# Reshaping a helical minibinder against an archaeal CoA-binding protein

The target is a CoA-binding protein from Thermoplasmata, and the sequence used may represent just one domain. Its site combines helices and loops, with hydrophobic patches set among charged and polar side chains. The binder is a 71-residue miniprotein that meets this surface with its second and third helices.

Target sequence: MRIMLIKNEDKILKIAKNAKNVAVVGISENKERASYQISQQIKDRYNLFMVNPRYYGKEILGKKVYASLKDIEEKIDIVNVFRNPKFIEEILREAVEINAKVVWLQPGSENMELIEKYKDKIDIIYNSCLGVVSKMIK

Starting binder: QIMEEIAEIVRGFSSKKSREKLLLRLYRYFVEQFSKLLKKKKKDVDDDDDDSRDKYFLAPDKMFFKIIDLL

The two are predicted to dock like this:
Amino acid sequence: MRIMLIKNEDKILKIAKNAKNVAVVGISENKERASYQISQQIKDRYNLFMVNPRYYGKEILGKKVYASLKDIEEKIDIVNVFRNPKFIEEILREAVEINAKVVWLQPGSENMELIEKYKDKIDIIYNSCLGVVSKMIK
Amino acid sequence: QIMEEIAEIVRGFSSKKSREKLLLRLYRYFVEQFSKLLKKKKKDVDDDDDDSRDKYFLAPDKMFFKIIDLL
Repeated sequence: MRIMLIKNEDKILKIAKNAKNVAVVGISENKERASYQISQQIKDRYNLFMVNPRYYGKEILGKKVYASLKDIEEKIDIVNVFRNPKFIEEILREAVEINAKVVWLQPGSENMELIEKYKDKIDIIYNSCLGVVSKMIK
Repeated sequence: QIMEEIAEIVRGFSSKKSREKLLLRLYRYFVEQFSKLLKKKKKDVDDDDDDSRDKYFLAPDKMFFKIIDLL
């Protein structure tokens, strides 16, 4: 079985080091949420594109919120996902459609059935927090 | 504490790249074990929506933020 799942630590570190444009899917305006706190932590390292149809039209951390990945004109290096695992298939589909480089499923967003289904279509990272990894590489 | 011991072990590696790789490998191991533990305890999520996903900002993440601060 070809593993697309990015398991190689060197590759994960390189992706986090080299990325510029990060779409944050599942961003919340609630400052107690991991999506907000992690985004606040990484906003100085990455150019963030906030995505959540629930908050479309609002600003979070000084960035407008998009309804969909497909509305972003810029090329996306990382699709950083903070969503319930049962709702990630549309995100995976949209990430493939826009030709994003990597889908990064934050801990707790992973759905192994969907990962298996999409691993040959797009690179996927799971069981890692981008905030933790990016802090390792400073 | 265990976090201080991990930091000391990581500091024993001579290169920045070796420390980063070791730290990431350890972190991912802890995340994976914690995820397995959570799945054993929970089968259903009734009022589940995106706002309830924040439990993923979890003990391994907080532990490793602290370990990194010790380095």

All structures and binding effects here come from a prediction model, so they are presumably reasonable guesses, not measurements. Each round makes one or two replacements in the template, meaning the best design so far, and is judged against it.

## Round 1: Leu23→Ala

Q: What happens when Leu23, in binder helix 2, shrinks to alanine?

A: The modelled interface deteriorates sharply, so the template stays. Leucine rests against target Met136, whereas alanine makes no lasting contact. Binder Glu20 also loses target Leu13 and Ile137, suggesting that the leucine supports a wider hydrophobic patch.

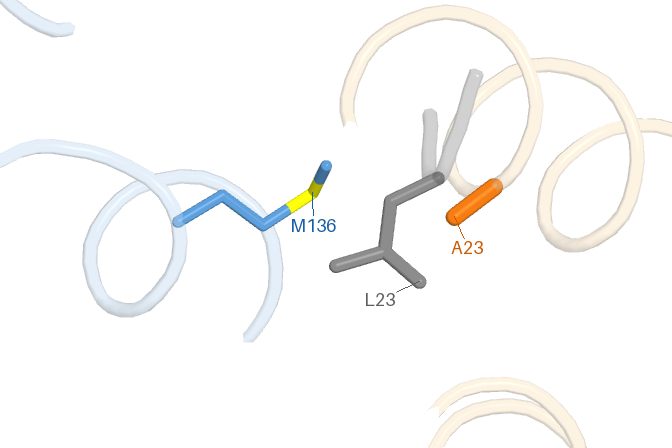
Leu23→Ala beside target Met136, with the old side chain gray, the new one orange and target residues blue. These views use one predicted model apiece and draw its polar contacts as dashes; only those that persist from model to model count as bonds in the text.

## Round 2: Val31→Ser and Ser35→Gln

Q: How do serine at 31 and glutamine at 35 fare in helix 2?

A: The pair is predicted to be advantageous and enters the template. Val31 lies against target Pro107 and Asn127; serine instead hydrogen-bonds to that asparagine. Ser35 only grazes the target, while the longer glutamine reaches target Pro107 and hydrogen-bonds to Glu110. Polar groups plausibly suit these loops, though the credit cannot be divided.

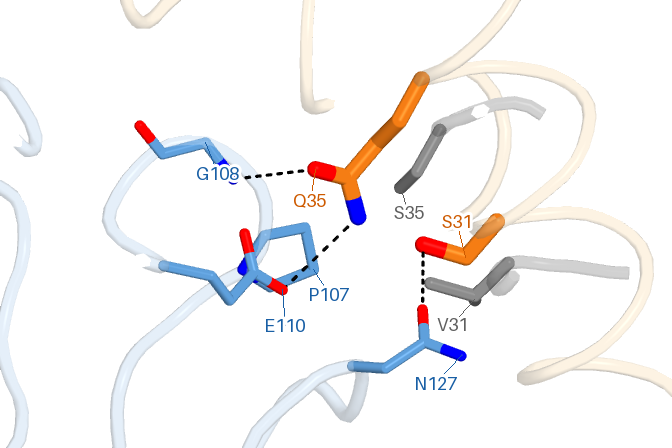
Val31→Ser and Ser35→Gln with target Pro107, Gly108, Glu110 and Asn127.

## Round 3: Lys16→Ile

Q: What does isoleucine do in place of Lys16 in helix 2?

A: It is inferior by the score and is dropped. Lysine hydrogen-bonds to the backbone of target Lys138, the last residue of the chain. Isoleucine's side chain cannot donate that bond and finds no substitute contact, which probably explains the loss.

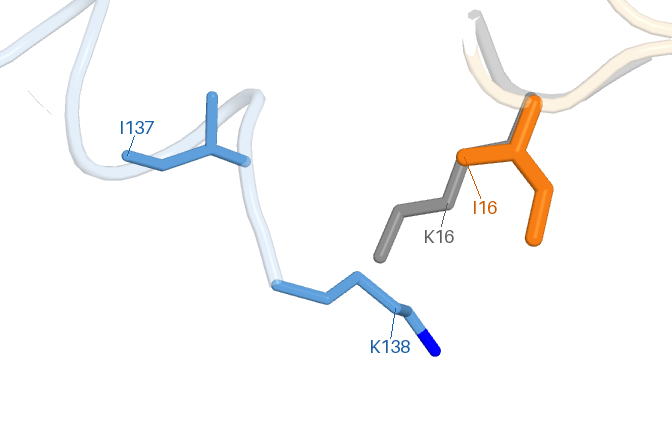
Lys16→Ile near target Ile137 and Lys138.

## Round 4: Asp51→Asn

Q: Does the charge on Asp51, in binder helix 3, matter?

A: Removing it is predicted to be tolerated, with no gain to carry forward. Aspartate touches target Arg33 and asparagine keeps no regular partner, so this contact appears dispensable.

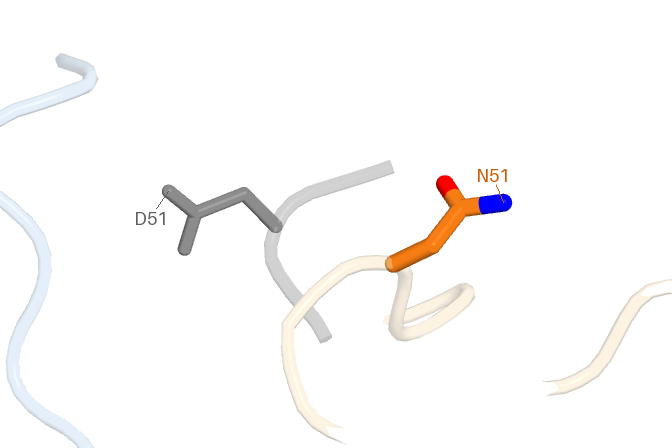
Asp51→Asn with the old binder laid onto the new pose and no target residue near enough to draw.

## Round 5: Gln35→Met

Q: How does methionine compare with the glutamine at binder position 35?

A: The two are about level by the score, and glutamine stays. Methionine gives up both target Pro107 and the hydrogen bond to Glu110, merely brushing Gly108. Those particular contacts therefore seem nonessential.

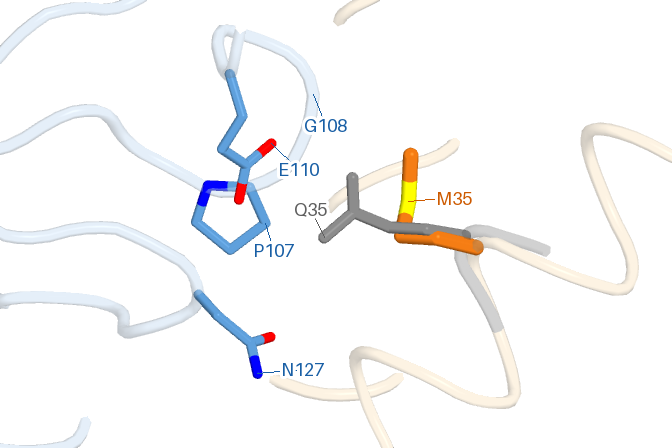
Gln35→Met with target Pro107, Gly108, Glu110 and Asn127.

## Round 6: Glu20→Gln and Asp54→Asn

Q: What if an acid in each binding helix becomes its amide?

A: The modelled interface holds about steady, and the template is unchanged. Gln20 keeps target Leu13 and trades Ile137 for a hydrogen bond to the Met136 backbone. Asn54 leaves target Arg33 and Ala34 for Phe82. New contacts may offset the lost ones.

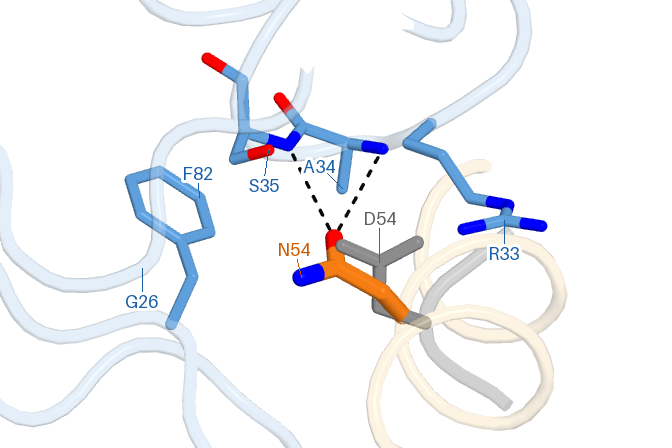
Asp54→Asn with target Arg33, Ala34, Ser35 and Phe82.

## Round 7: Arg28→Asn and Asp54→Asn

Q: What follows from asparagine at both 28 in helix 2 and 54 in helix 3?

A: This design is expected to be a much weaker binder and is discarded. Arg28 hydrogen-bonds to target Ser128 and the backbones of Tyr126 and Asn127, a network the short asparagine scarcely reaches. Asn54 bonds to target Ala34 and Ser109. Since Asn54 is tolerated in round 6, losing the arginine is the likelier cause.

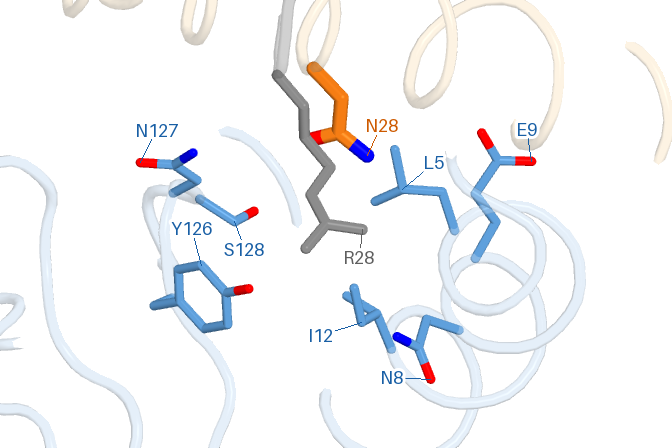
Arg28→Asn with target Glu9, Ile12, Tyr126, Asn127 and Ser128.

## Round 8: Lys21→Arg and Arg25→Lys

Q: Does it matter if two basic residues in helix 2 trade identities?

A: The modelled interface improves, and both replacements join the template. Arg21 preserves the lysine's salt bridge to target Asp10. Lys25 adds a salt bridge to target Glu9, which Arg25 only leans against in the preceding template. The swap may fit this acidic pair better, but neither half is tested alone.

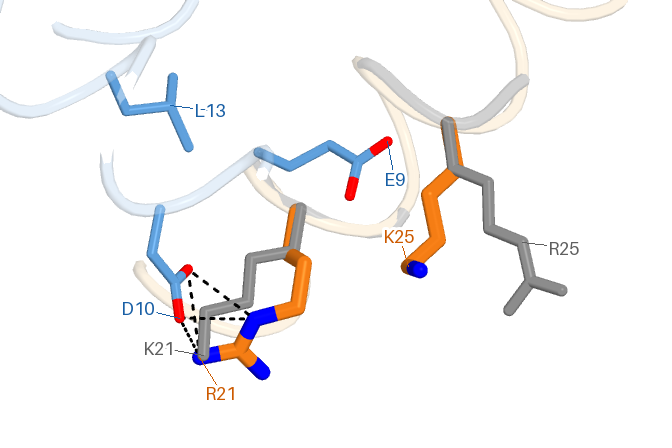
Lys21→Arg and Arg25→Lys with target Glu9, Asp10 and Leu13.

## Round 9: Leu23→Phe and Arg28→Asn

Q: How does helix 2 respond to a bulkier residue at 23 and a shorter one at 28?

A: The combination is predicted to be severely damaging and is rejected. In the template, Leu23 meets target Met136, and Arg28 bonds to the Tyr126–Ser128 loop and Glu9. The variant cannot be placed reliably on the target, so its contacts explain nothing. Asn28 is already suspect, leaving phenylalanine's own effect unknown.

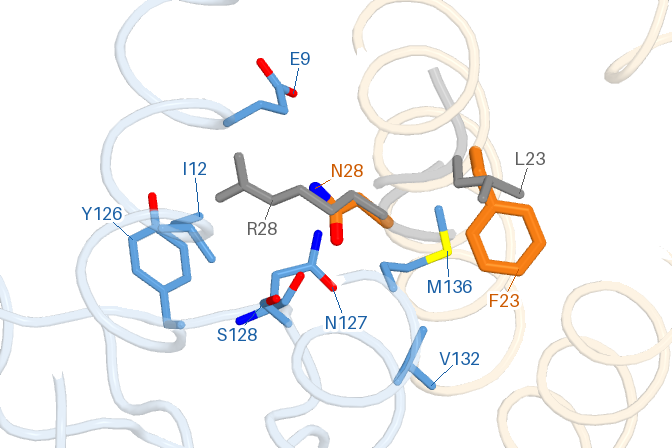
Leu23→Phe and Arg28→Asn with target Glu9, Tyr126, Asn127, Ser128 and Met136.

## Round 10: Leu24→Gly and Asp47→Glu

Q: What comes of glycine at 24 in helix 2, with glutamate at 47 in a binder loop?

A: The result is far inferior by the score, and neither is kept. Leu24 nestles among target Glu9, Ile12, Leu13, Val133 and Met136. Glycine vacates that space and tends to destabilize helices, making it the main suspect. However, Glu47 also loses the aspartate's hydrogen bonding to target Asn84.

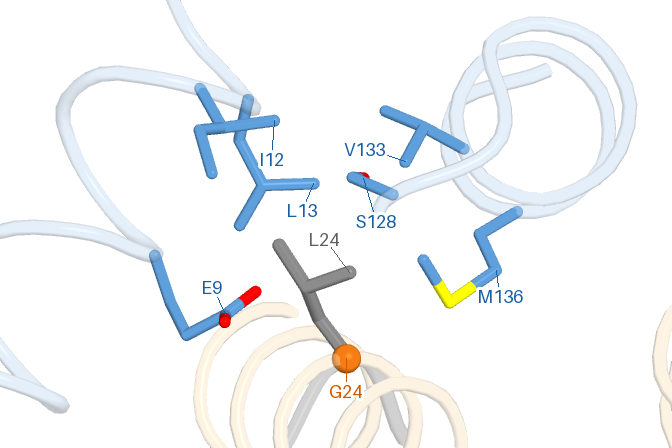
Leu24→Gly with target Glu9, Ile12, Leu13, Val133 and Met136.

## Round 11: Tyr27→Phe and Ser52→Ile

Q: What is the effect of removing hydroxyls at 27 in helix 2 and 52 in helix 3?

A: It is computed to be unfavorable, so the template stands. Phe27 retains the tyrosine's contacts with target Ser128, Cys129 and Val132 and adds Pro107. Ser52 has no regular partner, and isoleucine just skims target Arg33. These contacts do not explain the decline, though binder Lys16, Glu20 and Leu24 each lose ground.

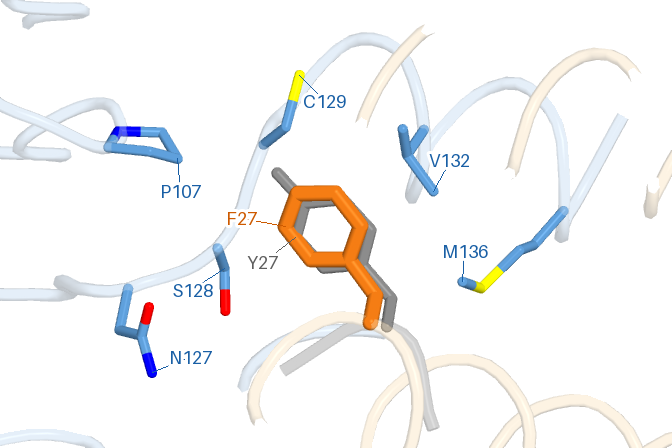
Tyr27→Phe with target Pro107, Ser128, Cys129 and Val132.

## Round 12: Tyr27→Phe and Arg28→Gln

Q: How does the binder fare with phenylalanine at 27 and glutamine next door?

A: A much weaker binder is expected, and the pair is set aside. Phe27 sits as in round 11. Gln28 still reaches target Asn127 and Ser128, but lacks arginine's salt bridge to Glu9 and its bonds to the Lys7, Tyr126 and Asn127 backbones. An amide apparently cannot match the long, charged arginine, although Phe27 may contribute.

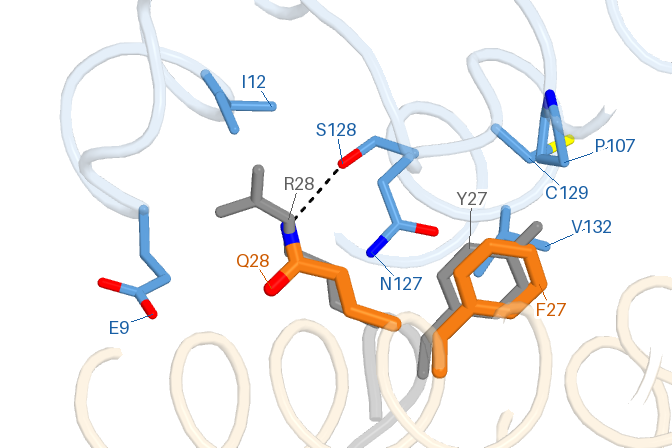
Tyr27→Phe and Arg28→Gln with target Glu9, Pro107, Asn127, Ser128 and Val132.

## Round 13: Leu24→Glu and Lys62→Arg

Q: What about an acid at 24 in helix 2 and arginine at 62 in helix 3?

A: The modelled interface deteriorates, and both are dropped. Glu24 hydrogen-bonds to target Ser128 but loses leucine's contacts with Ile12, Leu13 and Val133. Arg62 bonds to target Gln37, which lysine hardly reaches. As with glycine, lost hydrophobic packing at 24 is a plausible cause.

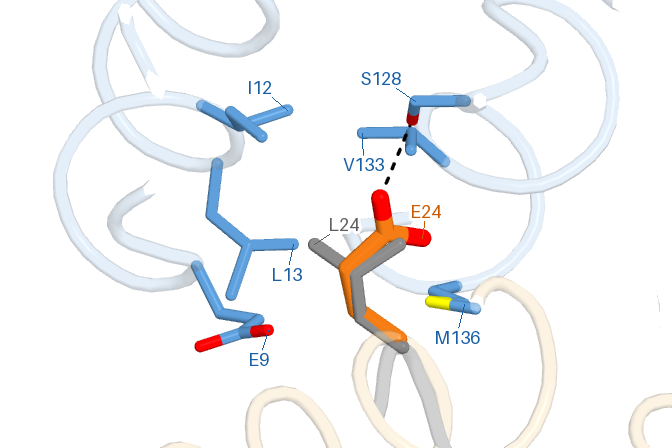
Leu24→Glu with target Glu9, Ile12, Leu13, Ser128, Val133 and Met136.

## Round 14: Glu20→His and Tyr27→Glu

Q: What do histidine at 20 and glutamate at 27 do for helix 2?

A: Together they are computed to be strongly unfavorable and are not adopted. His20 bonds to the target's Met136 backbone but forfeits glutamate's Ile137 contact and Lys17 salt bridge. Glu27 hydrogen-bonds to target Ser128 and Cys129, yet puts a charge beside Val132 where a ring lay. Either replacement could be responsible.

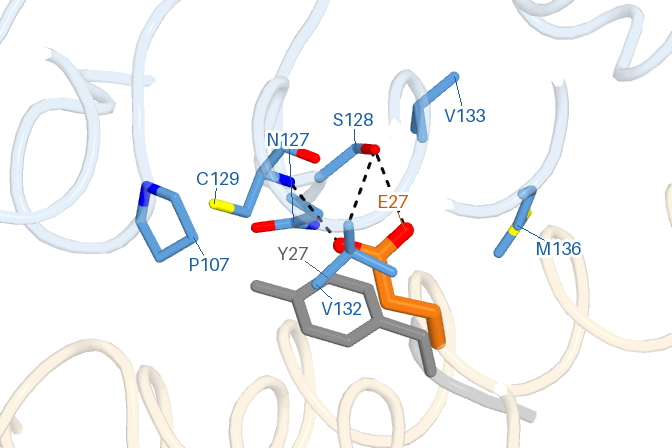
Tyr27→Glu with target Ser128, Cys129, Val132 and Met136.

## Round 15: Asp61→Val

Q: How does valine perform in place of Asp61 in helix 3?

A: It is superior by the score and becomes part of the template. Both side chains touch target Cys129 and Val132, so the gain probably comes from no longer holding a charge against nonpolar neighbors. Binder Phe57 also picks up target Ala34 and Ile38, although Arg28 and Gln35 shed some hydrogen bonding.

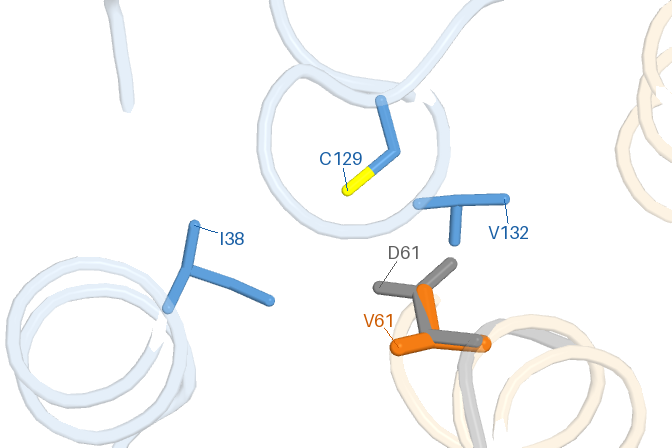
Asp61→Val with target Ile38, Cys129 and Val132.

## Round 16: Tyr27→Phe and Asp54→Asn

Q: What happens when the binder combines phenylalanine at 27 with asparagine at 54?

A: The pairing is predicted to be highly damaging, and the template remains. Phe27 again adds target Pro107 to the tyrosine's contacts. Asn54 abandons target Ala34 and the Arg33 salt bridge, shifting toward Phe82, Arg83, Pro107 and Ser109. That bridge may matter in this template, but Phe27 also accompanies declines in rounds 11 and 12.

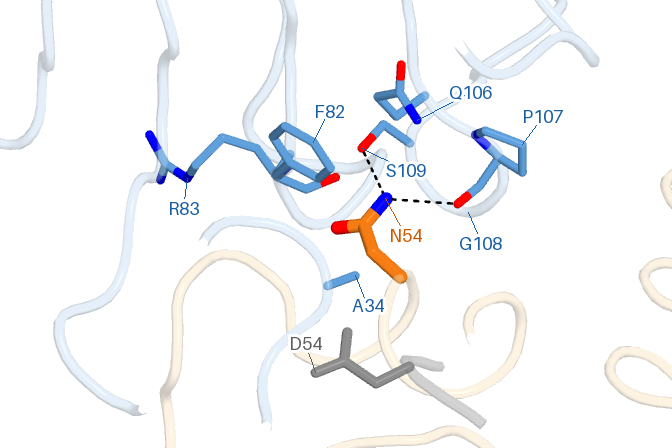
Asp54→Asn with target Ala34, Phe82, Arg83, Pro107 and Ser109.

## Round 17: Gln35→Ala and Asp47→Pro

Q: How do alanine at 35 in helix 2 and proline at 47 in the loop compare with the template?

A: They are inferior by the score and are not retained. Alanine loses glutamine's contact with target Pro107 and its bond to the Gly108 backbone. Pro47 makes a backbone hydrogen bond to target Asn84, which aspartate only grazes here. Since methionine is tolerated at 35 with little contact, the stiffer loop may share the blame.

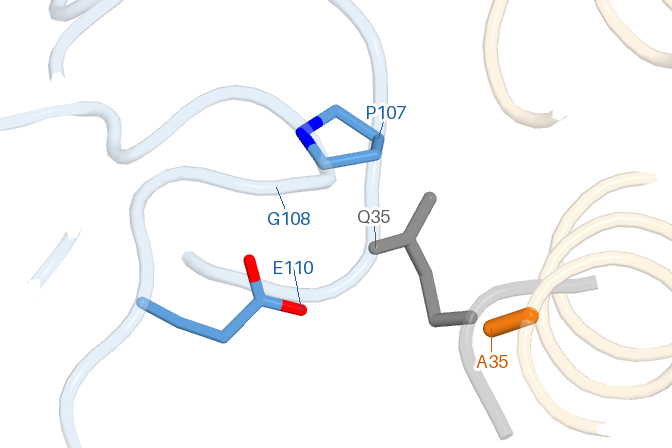
Gln35→Ala with target Pro107, Gly108 and Glu110.

## The final design

The best design is the template from round 15, carrying Lys21→Arg, Arg25→Lys, Val31→Ser, Ser35→Gln and Asp61→Val. It is far superior to the start by the score, and its interface is predicted with confidence.

Final binder: QIMEEIAEIVRGFSSKKSRERLLLKLYRYFSEQFQKLLKKKKKDVDDDDDDSRDKYFLAPVKMFFKIIDLL

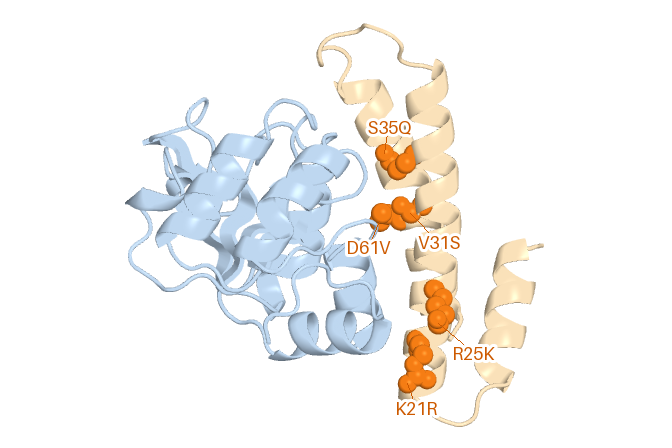
The final complex, with the target pale blue, the binder pale orange and side chains that differ from the start as orange spheres.

## What this target wants

The predictions favor a hydrophobic center. Binder Leu23 and Leu24 cover the patch around target Leu13 and Met136, while Tyr27 and Val61 meet target Cys129 and Val132. Binder Phe57, Phe65 and Ile68 extend this surface, though no round tests them.

Around that center, the predictions favor matched polar groups: binder Arg28 reaching target Glu9 and the Tyr126–Asn127 backbone, Arg21 and Lys25 facing target Asp10 and Glu9, and Lys16 near the target's chain end. Ser31 and Gln35 are favored as a pair, and Asp54 is the safer choice opposite target Arg33. Binder position 51 accepts asparagine, and 35 accepts methionine.

They argue against shrinking the binder's leucines, shortening Arg28, or placing acids at 24, 27 or 61. Every design lacking Tyr27 also scores lower, though always with a second replacement. Apart from the single replacements at 16, 23 and 61, these preferences rest on paired changes or modelled contacts and are correspondingly less certain.